How does an antibody grip a surface where acidic and basic side chains sit beside hydrophobic patches and exposed strand backbone? That is the problem posed by this site on large ribosomal subunit protein bL21.

Target sequence: MYAIVKTGGKQYKVAEGDFVKVEKIEGEPGSSVALTPILLVDGADVTTKAADLAKVSVTAEIVEAVKGPKIKILKYKNKTGYKKRQGHRQQLTVLKITGIK

Starting antibody Fv: VH: QVQLVQSGAEVKKPGASVKVSCKASGYTFTSKLMNWVRQATGQGLEWMGWILRASPLTGYAQKFQGRVTMTRNTSISTAYMELSSLRSEDTAVYYCARLAMFFSDEHDDYWGQGTTVTVSS VL: QSVLTQPPSVSAAPGQKVTISCSGSSSNIGDNSVSWYQQLPGTAPKLLIYDNDDRASGIPDRFSGSKSGTSATLGITGLQTGDEADYYCGTLEIGKELYAVFGGGTKLTVL

All structures and binding effects here come from computation, and only experiments could confirm them. HC and LC mark the binder's heavy and light chains, each numbered sequentially; residues without a chain label belong to the target. Each candidate is made from, and compared with, the incumbent, the best design so far.

## Candidate 1

Does combining HC Ala100Pro, HC Phe103Tyr and LC Glu97Arg enhance affinity? No, predicted affinity is comparable, and the start remains the incumbent. Either ring at HC 103, in CDR-H3, rests against Glu64. HC 100 makes no steady contact and LC 97 only grazes Phe19, before and after.

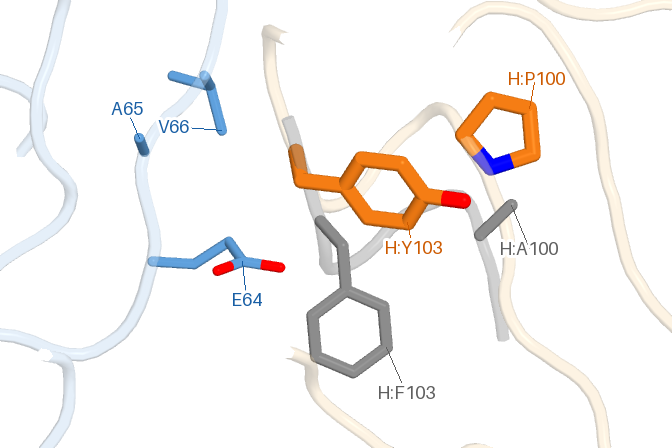
HC Phe103Tyr and HC Ala100Pro near Glu64, with old side chains gray, new ones orange and target residues blue. Only one of the repeated predictions is pictured each time, with dashes for its possible hydrogen bonds; the discussion ignores those that don't recur across predictions.

## Candidate 2

What do LC Asp53Ser and LC Asp54Ser mean for binding? Predicted binding is reduced. Both CDR-L2 aspartates form salt bridges with Lys70, whereas neither serine holds a contact. This basic target loop probably favors negative charge opposite it, and the aspartates stay.

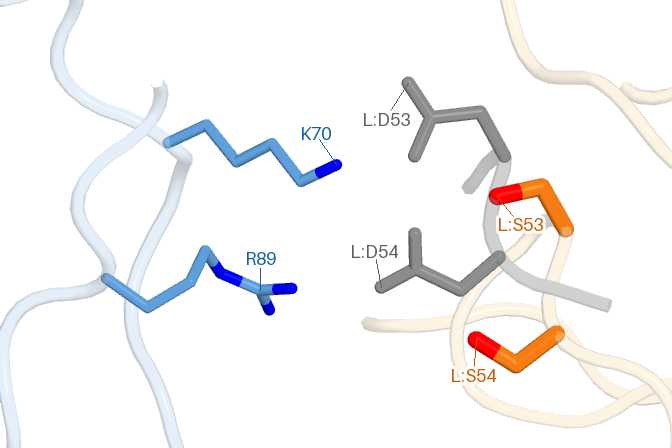
LC Asp53Ser and LC Asp54Ser with Lys70 and Arg89.

## Candidate 3

Do HC Arg53Pro and LC Asn52Asp enhance binding? Yes, predicted binding improves greatly, and both are carried forward. In CDR-L2, LC Asn52 only brushes Arg89, while aspartate forms a salt bridge with it, taking over from LC Asp51. HC 53 has no steady contact in either form, though proline may shape CDR-H2. Their contributions cannot be separated here.

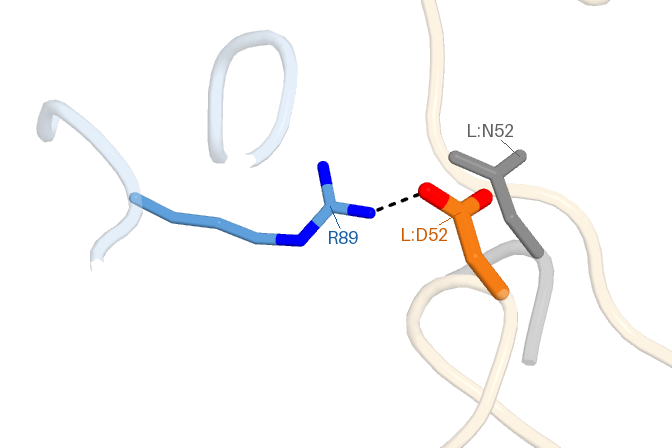
LC Asn52Asp beside Arg89.

## Candidate 4

How do HC Leu33Lys and LC Asp52Glu alter recognition? Modelled recognition worsens, so neither is kept. The CDR-H1 lysine retains leucine's contact with Val63 and adds a salt bridge to Glu64, while the glutamate still pairs with Arg89. These contacts do not explain the decline.

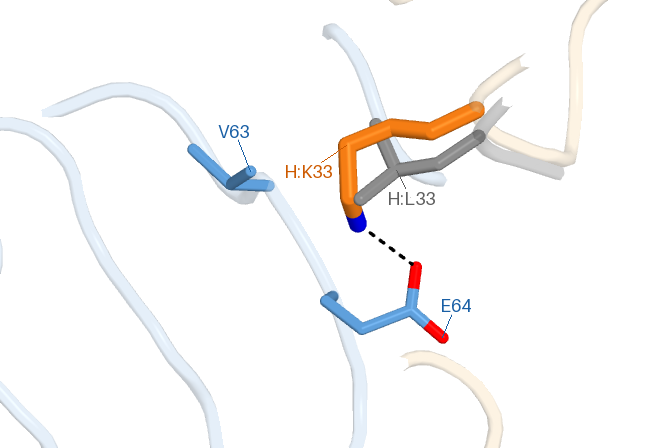
HC Leu33Lys beside Val63 and Glu64.

## Candidate 5

Do HC Ser104Gly, LC Asp54Gly and LC Gly95Ile weaken or strengthen the association? They are predicted to weaken it. HC Gly104 keeps the backbone hydrogen bonds but loses serine's packing along Ala65, Val66 and Lys67. LC 54 gives up its Lys70 salt bridge, and the backbone bond to Phe19 passes from LC 95 to LC Lys96. Any of these could matter.

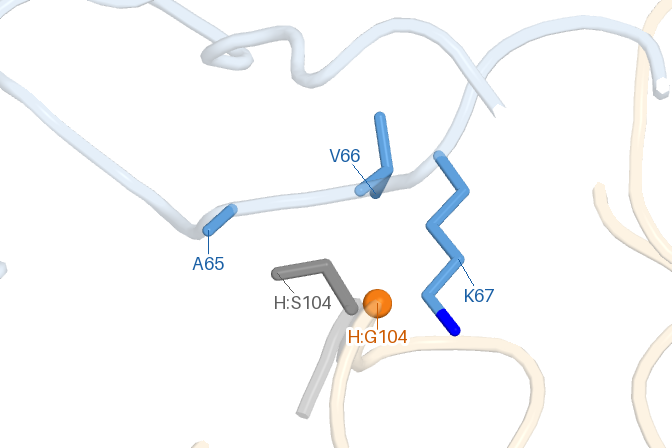
HC Ser104Gly along Ala65, Val66 and Lys67.

## Candidate 6

Do HC Ser31Arg, HC Ser55Thr and HC Phe103Leu undermine what the incumbent does well? No, the candidate keeps pace in the predictions, without replacing it. The CDR-H1 arginine gains a salt bridge to Glu28, threonine preserves the hydrogen bond to Glu61, and HC 103 stays marginal. An added charge pair need not bring a net gain.

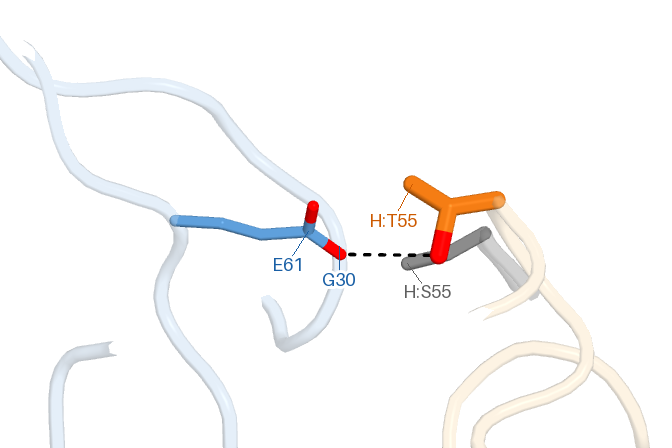
HC Ser55Thr with Gly30 and Glu61.

## Candidate 7

Does combining HC Pro56Gly, HC Phe102Gly and HC Phe103Tyr enhance affinity? Yes, predicted affinity rises, making this the incumbent. HC 102 trades ring packing against Glu64 for a backbone hydrogen bond with Lys67, and HC Tyr103 settles onto Glu64 and Val66. HC 56 remains without steady contact. Glycine's flexibility may let CDR-H3 approach the strand, although no mutation is tested alone.

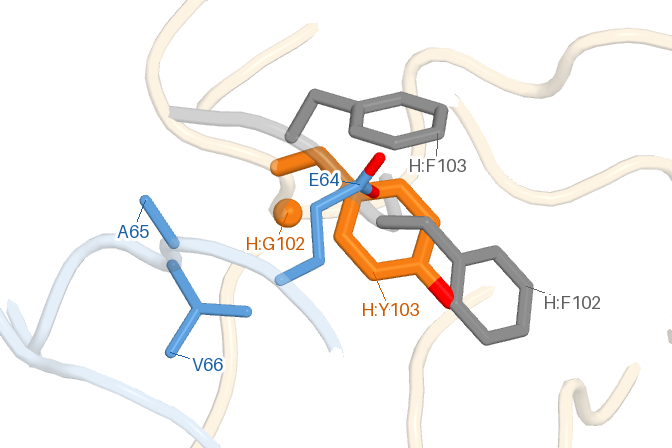
HC Phe102Gly and HC Phe103Tyr near Glu64 and Val66, with the old binder overlaid on the new pose.

## Candidate 8

What follows for binding from HC Leu33Tyr, LC Leu92Ile and LC Ile94Thr? Predicted binding falls sharply. The tyrosine lies against Val63 and Glu64, while CDR-H3 loses backbone bonds to Ala65 and Lys67. In CDR-L3, the smaller, polar threonine gives up isoleucine's packing against Phe19 and Lys21, and LC 92 loses a faint Val66 contact. Crowding and lost hydrophobic cover are both plausible causes.

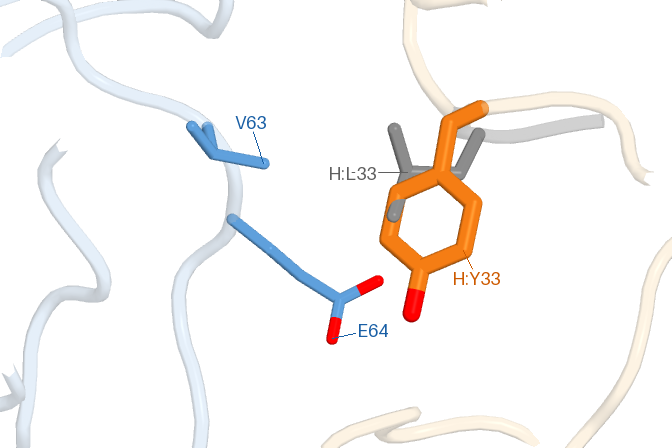
HC Leu33Tyr beside Val63 and Glu64.

## Candidate 9

Do LC Ser33Asp and LC Leu98Trp enhance binding? No, they greatly reduce computed binding. At LC 33, a hydrogen bond to Arg89 becomes a salt bridge, and tryptophan extends past leucine's partner Phe19 to Glu64 and Val94. However, HC Gly102 loses its Lys67 bond and HC Tyr103 leaves Val66, so the large ring may disturb its neighbours.

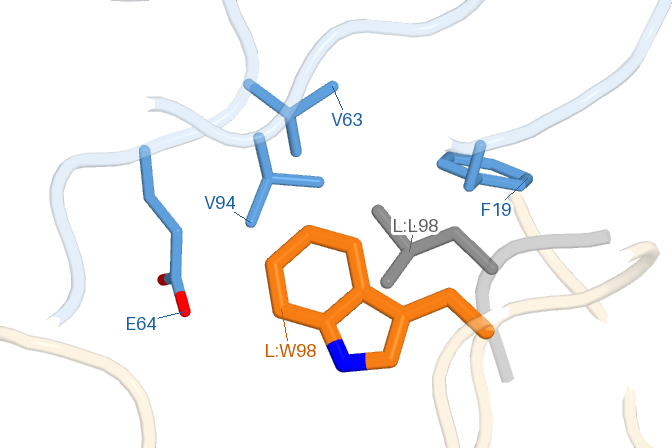
LC Leu98Trp among Phe19, Val63, Glu64 and Val94.

## Candidate 10

How do HC Ser104Tyr, LC Asp52Asn and LC Glu97Phe alter recognition? Predicted recognition is essentially unchanged, and the incumbent stays. Tyrosine keeps serine's strand contacts and also reaches Gln91, while LC 97 still only skims Phe19. LC 52 loses its Arg89 salt bridge, but LC Asp51 picks one up, perhaps compensating.

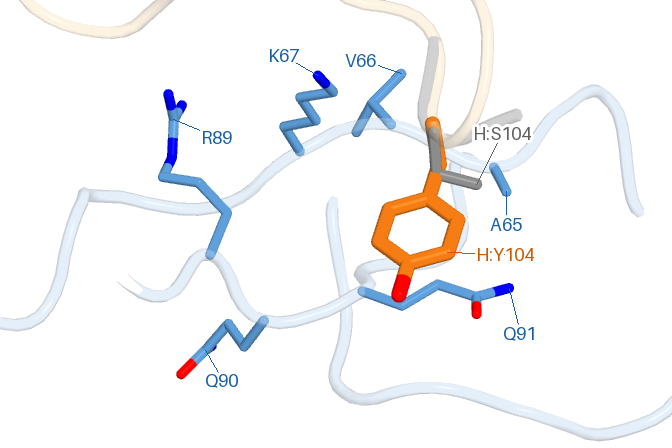
HC Ser104Tyr with Ala65, Val66, Lys67 and Gln91.

## Candidate 11

Do HC Gly102Phe and LC Asp52Asn weaken or strengthen the association? They weaken the modelled association. Phenylalanine regains contact with Glu64, but the backbone bond to Lys67 goes, as does HC Tyr103's contact with Val66. Arg89 again switches to LC Asp51, an exchange tolerated in candidate 10, so suspicion falls on the phenylalanine.

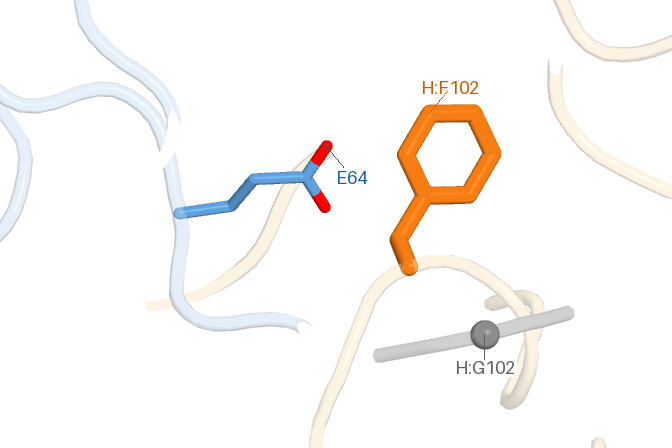
HC Gly102Phe near Glu64, with the old binder overlaid on the new pose.

## Candidate 12

Do HC His107Tyr and LC Leu98Trp undermine the incumbent's strengths? Yes, predicted binding suffers badly. HC 107 only grazes Lys67 with either residue, while tryptophan spreads from Phe19 onto Val63, Glu64 and Val94. The added contacts do not explain the loss, but two steep declines sharing this tryptophan suggest it is too bulky here.

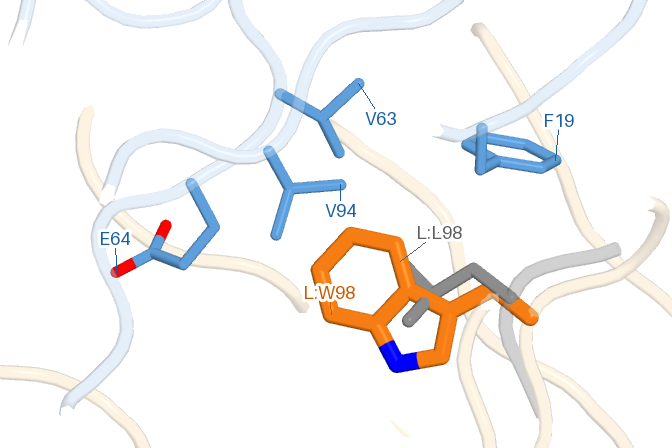
LC Leu98Trp with Phe19, Val63, Glu64 and Val94.

## Candidate 13

Does pairing HC Gly102Phe with LC Ser33Gly enhance affinity? No, predicted affinity is diminished. HC 102 again exchanges its Lys67 backbone bond for contact with Glu64, and the CDR-L1 glycine lacks the hydroxyl that bonds to Arg89. The resemblance to candidate 11 points toward the phenylalanine.

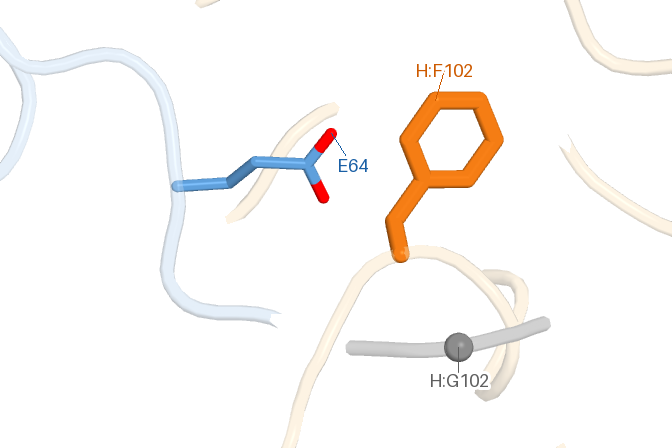
HC Gly102Phe beside Glu64, with the old binder superposed on the new pose.

## Candidate 14

What is the binding consequence of HC Gly102Phe with HC Ser104Asp? Computed binding is reduced. Aspartate preserves serine's strand contacts and adds a backbone hydrogen bond to Lys67, but HC 102 loses its own and HC Tyr103 leaves Val66. Three declines with different companions suggest that this loop prefers glycine to phenylalanine at HC 102.

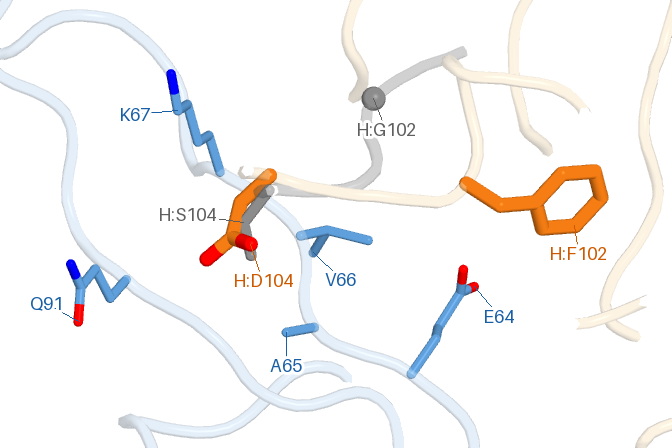
HC Ser104Asp and HC Gly102Phe along Glu64 to Lys67.

## Candidate 15

Do HC Ser104Arg and LC Ser33Gly enhance binding? Yes, predicted binding improves, and both join the incumbent. Arginine abandons serine's contacts from Ala65 to Lys67 and forms a salt bridge with Glu64. HC Tyr103 takes over the Lys67 backbone bond from HC Gly102 and now lies against Lys67 and Pro69. Since LC 33 simply loses its Arg89 bond, the rearranged CDR-H3 seems the likelier cause.

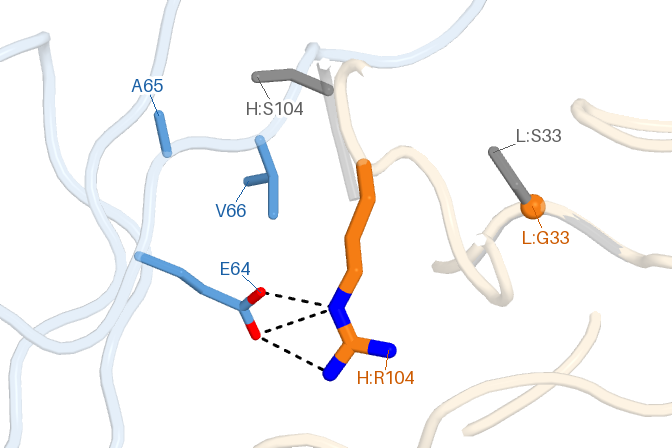
HC Ser104Arg and LC Ser33Gly with Glu64 to Val66, the old binder overlaid on the new pose.

## Candidate 16

How do HC Tyr103Phe and LC Asp51Glu alter recognition? Modelled recognition is about the same, and neither is adopted. Phenylalanine reproduces tyrosine's contacts with Lys67 and Pro69, so the hydroxyl appears dispensable. Glutamate holds on to Lys70 and Arg89 but loses aspartate's salt bridge to Lys67.

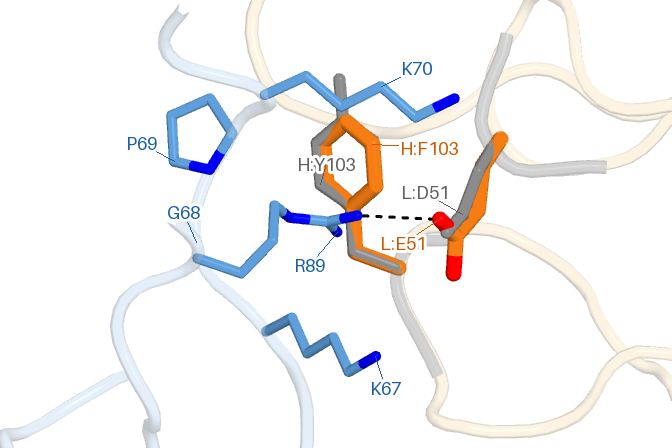
HC Tyr103Phe and LC Asp51Glu with Lys67, Pro69, Lys70 and Arg89.

## Candidate 17

Do HC Tyr103Val, LC Lys96Glu and LC Leu98Ile weaken or strengthen the association? They are predicted to weaken it greatly. Valine sits against Glu64 instead of Lys67 and Pro69, and HC Arg104 loses its salt bridge. Reversing the charge at LC 96 breaks the pairing with Asp18, while isoleucine keeps Phe19 and adds Val94. The lost ring and charge pairs may all contribute.

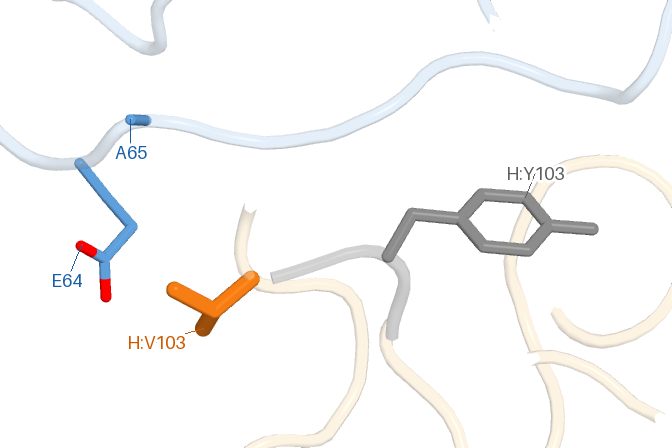
HC Tyr103Val near Glu64 and Ala65, with the old binder overlaid on the new pose.

## Candidate 18

Do HC Leu52Asn and HC Arg104Tyr undermine what the incumbent does well? Yes, predicted binding drops steeply. In CDR-H2, asparagine exchanges leucine's nonpolar contact with Pro29 for a hydrogen bond to the Val63 backbone. HC Tyr104 returns to Ala65, Val66 and Lys67 without the Glu64 salt bridge, and HC Tyr103 leaves Lys67 and Pro69. Tyrosine is tolerated in candidate 10, so the cost probably lies in losing arginine, leucine or both.

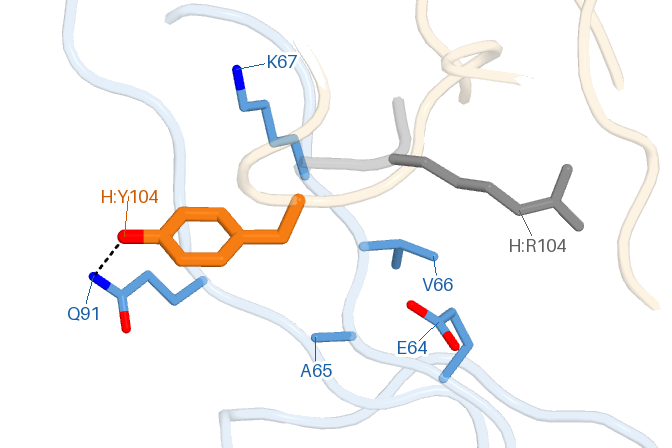
HC Arg104Tyr with Glu64 to Lys67 and Gln91.

## What this target wants

Candidate 15 is the best overall, with far better predicted binding than the start and a confidently modelled interface. It carries HC Arg53Pro, HC Pro56Gly, HC Phe102Gly, HC Phe103Tyr, HC Ser104Arg, LC Ser33Gly and LC Asn52Asp.

Final sequence: VH: QVQLVQSGAEVKKPGASVKVSCKASGYTFTSKLMNWVRQATGQGLEWMGWILPASGLTGYAQKFQGRVTMTRNTSISTAYMELSSLRSEDTAVYYCARLAMGYRDEHDDYWGQGTTVTVSS VL: QSVLTQPPSVSAAPGQKVTISCSGSSSNIGDNGVSWYQQLPGTAPKLLIYDDDDRASGIPDRFSGSKSGTSATLGITGLQTGDEADYYCGTLEIGKELYAVFGGGTKLTVL

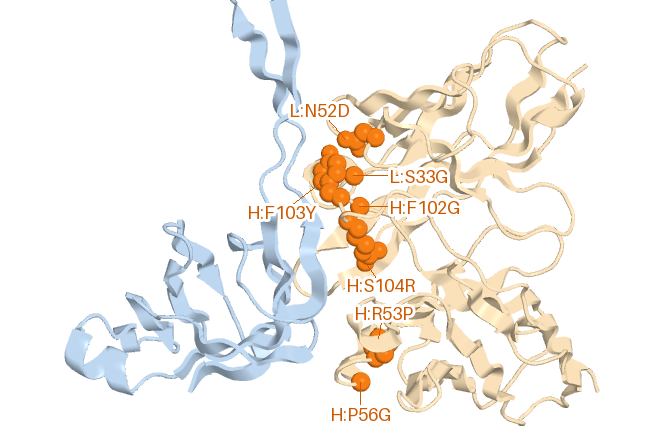
The final complex, with the target pale blue, the binder pale orange and side chains that differ from the start as orange spheres.

In CDR-H3, the predictions favor glycine at HC 102, an aromatic ring at HC 103 against Lys67 and Pro69, and arginine at HC 104 facing Glu64. They favor an acidic CDR-L2, with LC Asp51, LC Asp53 and LC Asp54 meeting the basic patch of Lys67, Lys70 and Arg89, and a positive LC Lys96 opposite Asp18. Medium-sized hydrophobic side chains suit HC 33 at Val63, HC 52 at Pro29, and LC 94 and LC 98 around Phe19, which HC Trp50 and the LC Gly95 backbone also engage.

Although mutations are only compared in groups, the predictions argue against tryptophan at LC 98, phenylalanine at HC 102, and removing the acids that face Lys70. Extra contacts alone are a poor guide to predicted binding at this site.